Changing a nanobody against an ABM domain-containing protein from Actinomycetes

Target: MSAEASKGEVVVVTRFKVDPANIEELKAKHDSLVSALRPVASGPREAELGRVDDQTWAVVWRWDTAEQLRTAQQNAQSIPEVAAAFALISDVSGEAVEVAQRV

Starting nanobody, numbered sequentially rather than by an antibody scheme: QVQLQESGGGLVQAGESLRLSCAASGGTSSLGVMGWFRQAPGKEREFVASIGLGNGPTYAMDFVKGRFTISRDNSKNTLYLQMNSLKPEDTAVYYCAALRFPASRRRDFFTEYWGQGTQVTVSS

Predicted starting complex, target first:
């Protein structure tokens, strides 16, 4: 029997450009940002950073509820790692995807 | 639609100071961070400084620390860059930029906005 997806689960996908020379710093800042968010928002549950091509990378953050995501968004303005990430990335775009099914 | 308008650029002598302003308008309540970038002729655009729009944490590159200060007006959506002890190497077009955070589950999680730029020229 297949399990239904949890109500309110959200996946946020964010794409951006980053100078290849800064990838190790990007990984460190991503780790620090997620660590700073978890105490205040109880998430993300999972956070992945991946390469699309030489200069285009993406993060995939999984949230158990939209409420946790909303809490993270409300607190992000006050997290130093958010301001610091602006230094490393450009051409930022992304979207939130409500999970309808998990198999 | 967020719009950003820079002002305050000009020609100054080395060692002098200049203050740049950036006025933000058009749906600014969801902006999460603003910052300054610069682009010198023949070079890639580079980050200068940023400020979080909640409680104001700032971040600045080492090459400008102690000389440039980013701030904002508490009563308005205006971003400032105070540039002291200017050097010829600071000559560039300075751009204001902002990153909008989505307020809820939306298709766009982050959106960048850019101003048109203001020229700063520092003569020796």

All structures and binding outcomes here are computed predictions, with no experiments behind them.

Round 1. Think of L99M as a neutral change for predicted binding. Leu99, in the binder's CDR3, packs against the target's Phe86 and Val92. Methionine is similarly hydrophobic but more flexible, so it may serve the same purpose, although the variant has no reliable pose to confirm this. The starting design remains the current lead.

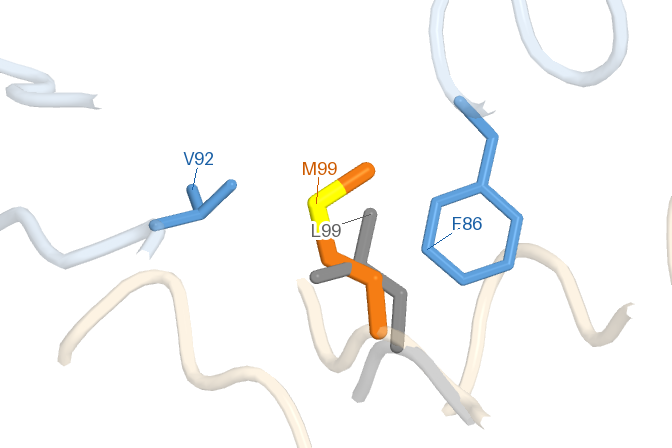
L99M beside target Phe86 and Val92, with the old side chain gray, the new one orange and target residues blue. Dashes in these pictures mark polar contacts in a single prediction; the text follows the consensus of the predictions, so the two can differ.

Round 2. The E112Q variant is predicted to bind about as strongly as the current lead. Glu112 in CDR3 hydrogen-bonds to the backbone of target Asp91 and Val92, placing its negative charge near that of Asp91. Glutamine removes the charge and keeps those bonds, but no longer packs against Asp91. The charge seems dispensable, yet removing it gains nothing here, and the change is set aside.

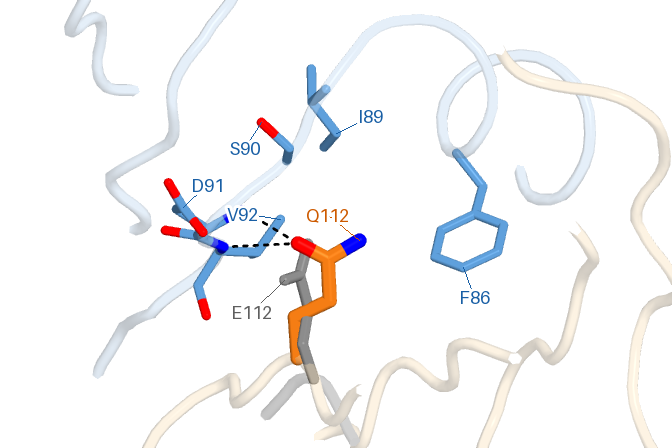
E112Q with target Ser90, Asp91 and Val92.

Round 3. Against the current lead, L53R with N55Y loses on predicted binding. In CDR2, Leu53 only grazes target Gln77, while Asn55 rests on target Ser78. Both replacements are larger and might crowd this polar patch, but the variant cannot be placed with confidence, and neither change can be singled out. Both are dropped.

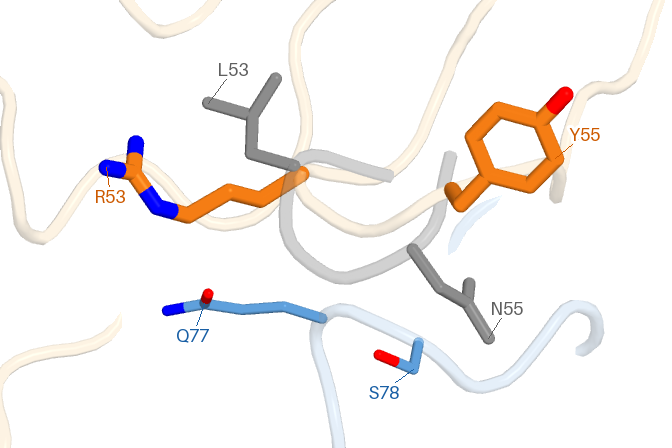
L53R and N55Y with target Gln77 and Ser78.

Round 4. For S50G, the computed outcome is negative for binding. Ser50 in CDR2 packs against target Phe86 and hydrogen-bonds to the backbone of target Ala83. Glycine has no side chain to do either, and it makes the backbone more flexible. No dependable pose emerges, but the result suggests that this small side chain is useful, and serine stays.

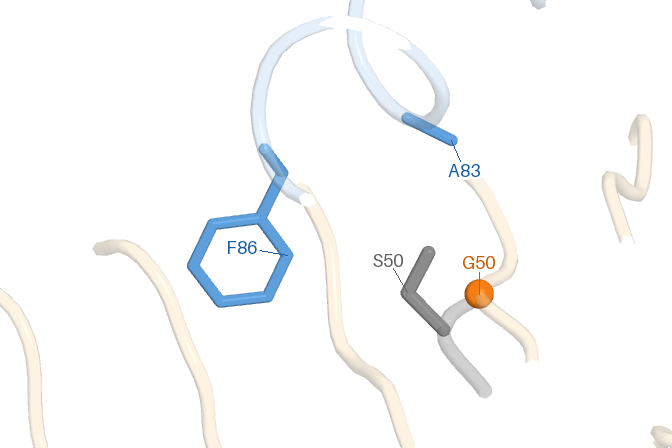
S50G with target Ala83 and Phe86.

Round 5. With L53Y introduced, predicted affinity holds steady. The binder's Leu53 hardly reaches target Gln77, so an aromatic replacement may have little to disturb or gain. The variant's pose is uncertain, leaving the ring's position unknown, and the current lead stands.

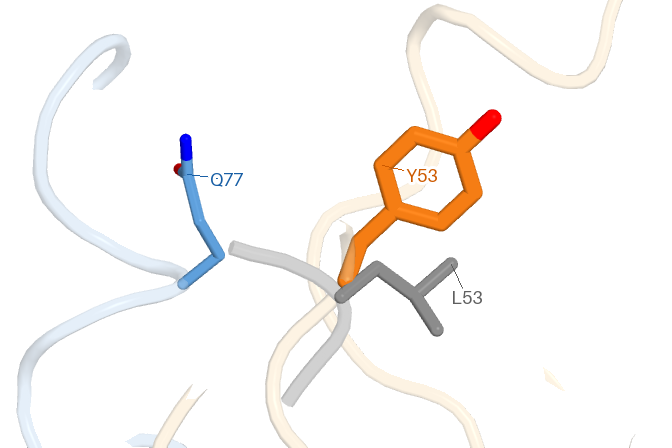
L53Y with target Gln77.

Round 6. The variant carrying L99F and E112Y is expected to bind less tightly than the current lead. These CDR3 positions both meet target Val92, with Leu99 also against Phe86 and Glu112 bonded to the backbone of Asp91 and Val92. Gentler substitutions tied at each position, so two bulky rings may be more than this area accommodates. Without a trustworthy pose that remains a guess, and neither is kept.

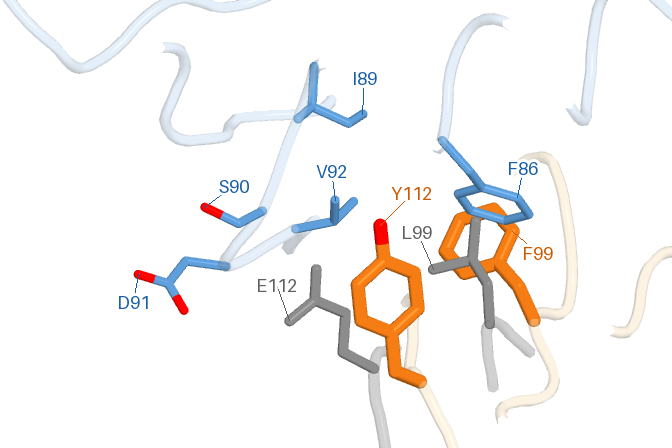
L99F and E112Y with target Phe86, Asp91 and Val92.

Round 7. Think of G52S with G54R as a downgrade to predicted binding. Both CDR2 glycines skim target Gln77, with Gly52 also near Ala83 and Gly54 near Ser78. Glycine permits backbone angles that other residues resist, so one of these replacements may distort the loop. No reliable pose shows which, and both are discarded.

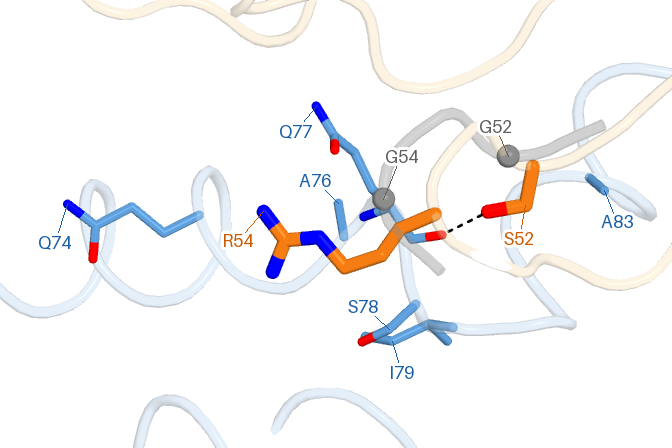
G52S and G54R with target Gln77, Ser78 and Ala83.

Round 8. The variant with V33H and F101L is predicted to bind less strongly. Val33 in CDR1 covers target Ala83 and Phe86, and Phe101 in CDR3 covers target Ala76 and Val82. Histidine brings polarity to this hydrophobic helical surface, while leucine offers less area than phenylalanine. Either could weaken the packing, though the pose is unresolved. The current lead is unchanged.

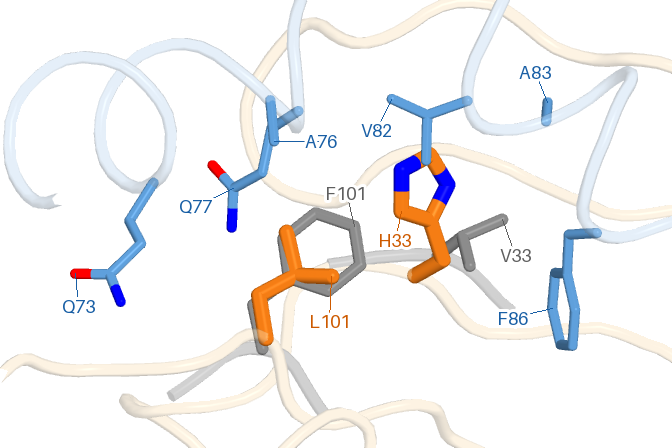
V33H and F101L with target Ala76, Val82, Ala83 and Phe86.

Round 9. Against the current lead, P102Y with D108S ties on modelled binding. In CDR3, Tyr102 only brushes target Gln73, as proline did. Ser108 keeps aspartate's faint contact with target Gly94 and Glu95 and also grazes Gln73 and Ala96. Meanwhile, binder Pro57 loses its packing on target Ser78, and binder Tyr59 on target Ala83. Neither new side chain finds a firm partner, and the pair is left behind.

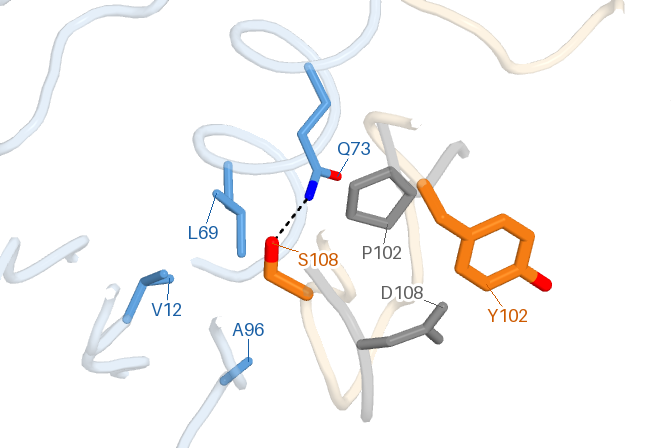
P102Y and D108S with target Gln73 and Ala96, the old binder overlaid on the new pose.

Round 10. For M34W with L99T, the computed effect on binding is negative. Met34 in CDR1 scarcely touches target Phe86. This position usually faces a nanobody's core, where tryptophan could be too large. Threonine, shorter and more polar than Leu99, would probably cover target Phe86 and Val92 less well. No credible pose separates these explanations, and both changes are dropped.

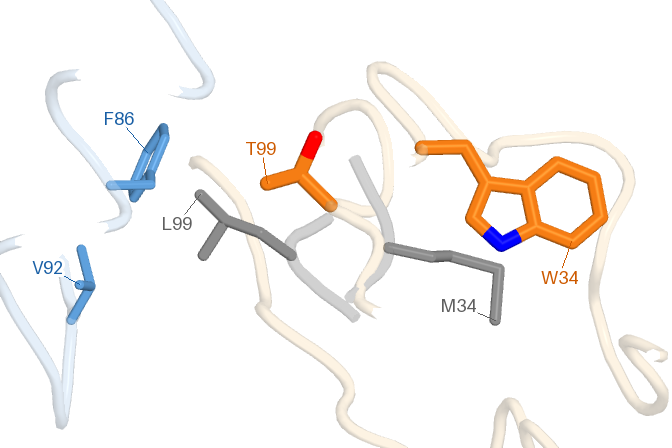
M34W and L99T with target Phe86 and Val92.

Round 11. With S50D and R107S introduced, predicted affinity falls. Arg107 in CDR3 only skims target Ala96, whereas binder Ser50 engages target Ala83 and Phe86. Aspartate would put a charge against the aromatic ring and near a backbone carbonyl, a plausible penalty. The pose is uncertain, however, and R107S may contribute. Neither is retained.

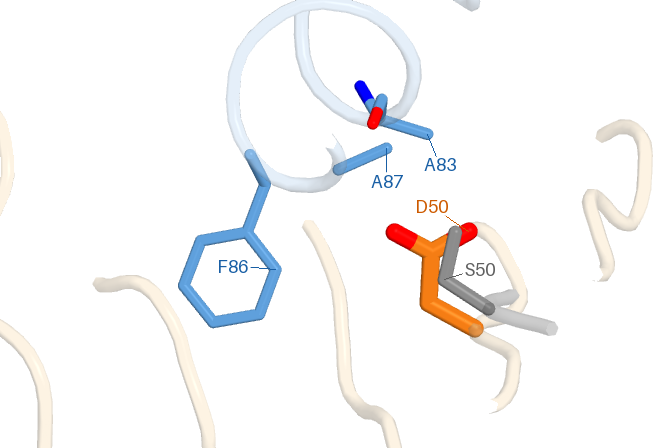
S50D with target Ala83, Phe86 and Ala87.

Round 12. The variant carrying G54A and R107L is predicted to bind less tightly than the current lead. Binder Gly54 lies lightly against target Gln77 and Ser78, and binder Arg107 against target Ala96. Such faint contacts do not explain the loss, and the variant gives no firm pose. Even a methyl group might strain the CDR2 turn, or the arginine might matter indirectly. Both original residues stay.

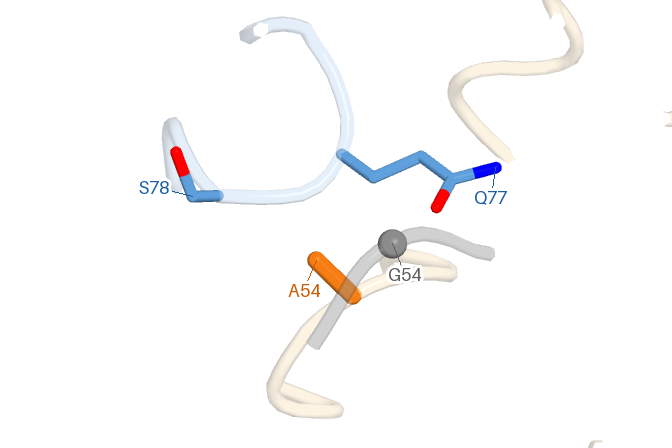
G54A with target Gln77 and Ser78.

Round 13. Think of G54Q, R106H and R107W together as a step down in predicted binding. Arg106 in CDR3 forms a backbone-to-backbone hydrogen bond with target Ala96, which histidine could in principle keep if the loop held its shape. Binder Gly54 and Arg107 make only glancing contact. No dependable pose results, and all three changes are dropped. Each replacement of these last two residues has come with other changes, so the cause remains open.

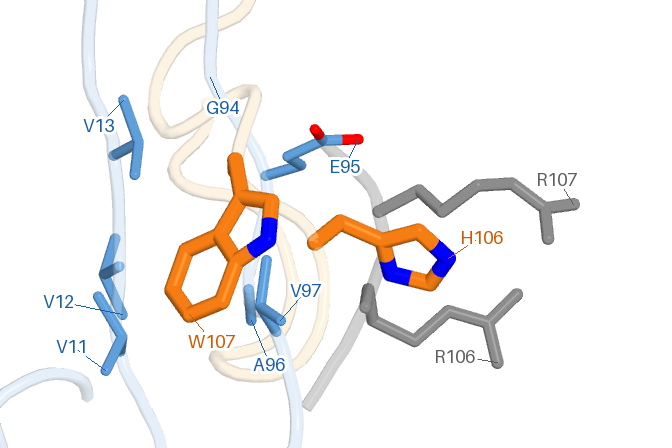
R106H and R107W with target Gly94, Glu95 and Ala96, the variant overlaid on the earlier design's pose.

Round 14. The variant with G32I and E112Q is predicted to bind more strongly. Gly32 in CDR1 barely reaches target Gln77, but isoleucine packs against Ala76, Gln77 and Val82. Binder Gln112 keeps the hydrogen bonds to the backbone of target Asp91 and Val92, with less packing than glutamate. Elsewhere, binder Phe109 gains target Leu69, while binder Asn55 and Pro57 leave target Ser78 and binder Phe101 leaves target Val82. Since E112Q alone tied, the new hydrophobic contact from Ile32 is the likelier cause. Both changes enter the current lead.

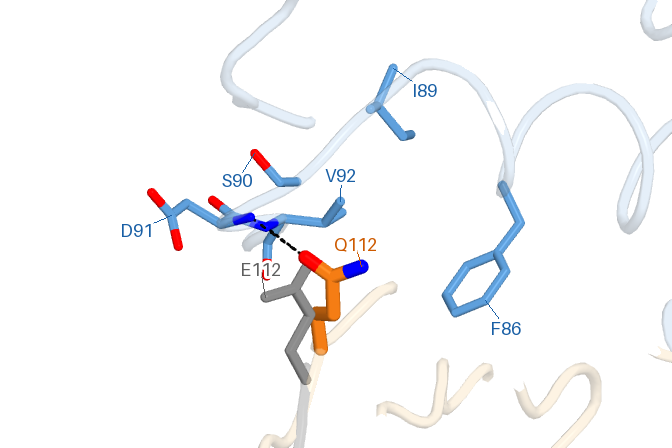
E112Q with target Ile89, Ser90, Asp91 and Val92.

Round 15. Against the current lead, Y59I with F109T comes out even on predicted binding. Tyr59 in CDR2 has no steady contact in this design, whereas isoleucine packs on target Ala83 and Ala84. In CDR3, Phe109 touches target Val12, Leu69, Gln73 and Glu95 and makes a backbone hydrogen bond with Gly94. Threonine packs only on Gly94 and Glu95 and loses that bond. Gain and loss may cancel, and neither change is adopted.

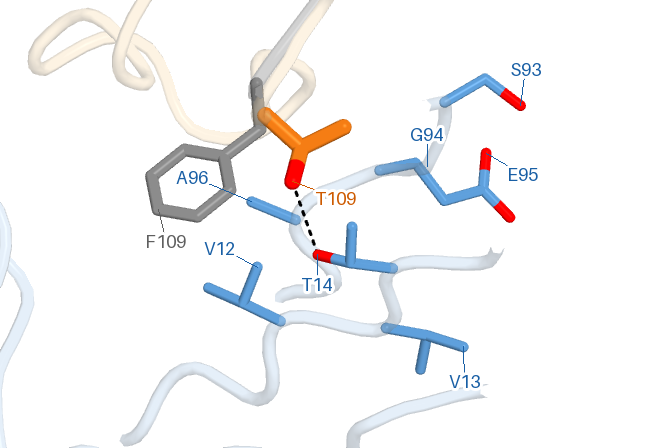
F109T with target Val12, Gly94 and Glu95.

Round 16. For P102D, the computed outcome is strongly positive for binding. Like proline, aspartate at this CDR3 position only brushes target Gln73, so its own contacts do not explain the gain. The new contacts appear in CDR2, where Leu53 makes a backbone-to-backbone hydrogen bond with target Gln77, and Asn55 packs on target Ser78 and bonds to it through its backbone. Aspartate may favor a loop shape that seats the whole binder better. Removing proline may not be enough, since the earlier variant containing P102Y tied. P102D joins the current lead.

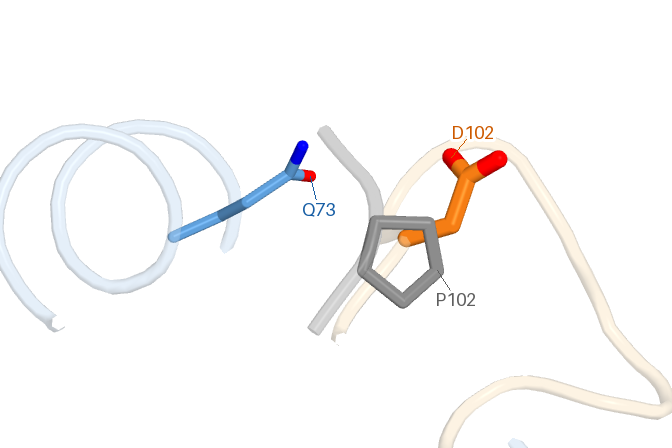
P102D with target Gln73.

Round 17. With S50R, D102I and F110Y introduced, predicted affinity falls sharply. Arginine puts a long, charged side chain where binder Ser50 fits against target Ala83 and Phe86. Isoleucine removes the newly helpful Asp102, near target Gln73. Tyrosine adds a hydroxyl where binder Phe110 lies on target Thr14, Val92 and Gly94. Any of these could hurt, and there is no reliable pose to decide among them. All are discarded.

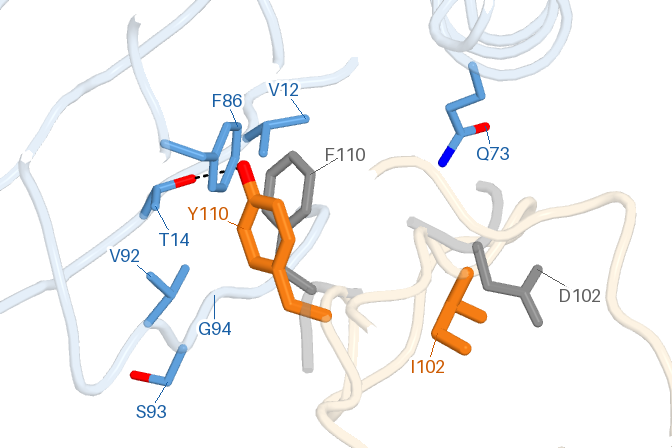
D102I and F110Y with target Thr14, Gln73, Val92 and Gly94.

Round 18. The variant carrying V33I, F109P and F110L is expected to bind more tightly than the current lead. In CDR1, Ile33 keeps valine's packing on target Ala83 and Phe86 but not Val82. In CDR3, Pro109 packs only on target Glu95, giving up phenylalanine's broad contact and its backbone bond to Gly94, and Leu110 merely grazes target Thr14, Val92 and Ser93. However, binder Asp108 now hydrogen-bonds to the Gly94 backbone through both backbone and side chain, and framework Phe47 gains target Phe86. Binder Ser50 loses its bond to target Ala83, and binder Leu53 and Gly54 lose theirs to target Gln77. A reshaped CDR3 may fit the target strand better, though no single change can be credited. All three enter the current lead.

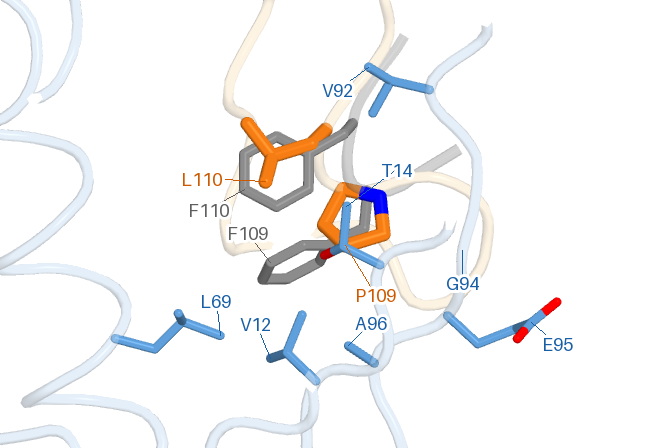
F109P and F110L with target Thr14, Val92, Gly94 and Glu95.

Round 19. Think of G52F with T111R as an upgrade to predicted binding. Gly52 in CDR2 hardly touches target Gln77, while phenylalanine spreads across Gln77, Val82 and Ala83, apparently filling unused space. In CDR3, Thr111 only skims target Val92, whereas arginine packs on Ser93. Binder Leu53 regains a backbone bond to target Gln77, and binder Leu99 and Pro109 add packing on target Val92 and Ala96, respectively. Binder Ile32 loses target Ala76, binder Pro57 loses target Pro80, and binder Gln112 loses a bond to the target's Ile89 backbone. The two changes are not tested separately, and both are kept.

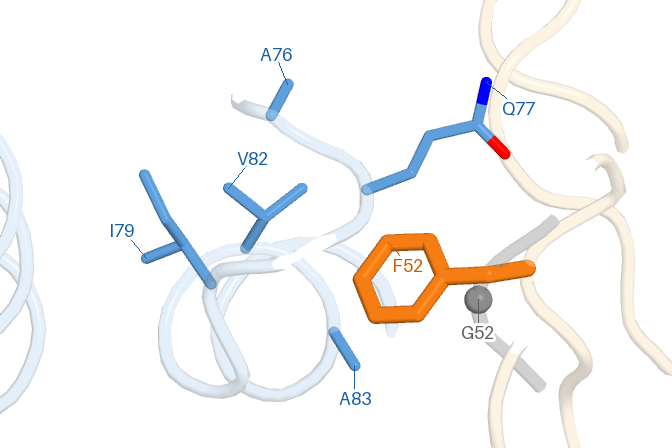
G52F with target Gln77, Val82 and Ala83.

This last design is the best overall, carrying G32I, V33I, G52F, P102D, F109P, F110L, T111R and E112Q. It is predicted to bind far better than the start, with a confidently modelled interface.

Final nanobody: QVQLQESGGGLVQAGESLRLSCAASGGTSSLIIMGWFRQAPGKEREFVASIFLGNGPTYAMDFVKGRFTISRDNSKNTLYLQMNSLKPEDTAVYYCAALRFDASRRRDPLRQYWGQGTQVTVSS

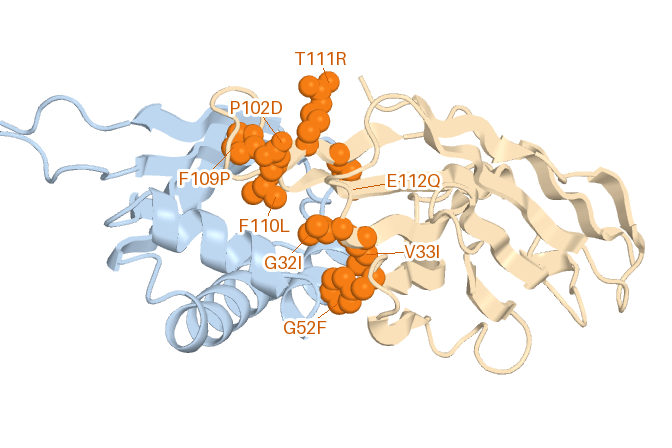
The final complex, with the target pale blue, the binder pale orange and side chains that differ from the start as orange spheres.

The predictions favor hydrophobic cover for the target's helical face. Target Phe86 is central, surrounded by binder Ile33, Phe37, Phe47, Ser50, Ala97 and Leu99. Position 50 seems to need a small, uncharged side chain, even once its hydrogen bond is gone, and position 99 a hydrophobic one about the size of leucine. Binder Ile32 and Phe52 add nonpolar bulk around target Gln77, while binder Phe101 covers target Leu69, Ala72, Gln73 and Ala76.

Along the target's neighboring loop and strand, the predictions favor backbone hydrogen bonds: binder Gln112 to Asp91 and Val92, binder Asp108 to Gly94, and binder Arg106 to Ala96. Arg106 also forms a salt bridge with target Glu98. Large aromatics appear unnecessary at binder positions 109 and 110, and aspartate is favored at 102 despite its slight contact.

The predictions disfavor glycine at binder position 50. More tentatively, because the evidence comes from combined changes, they argue against a charge at 50, polar residues at 33 or 99, paired aromatics at 99 and 112, and replacing Gly54 or Arg107.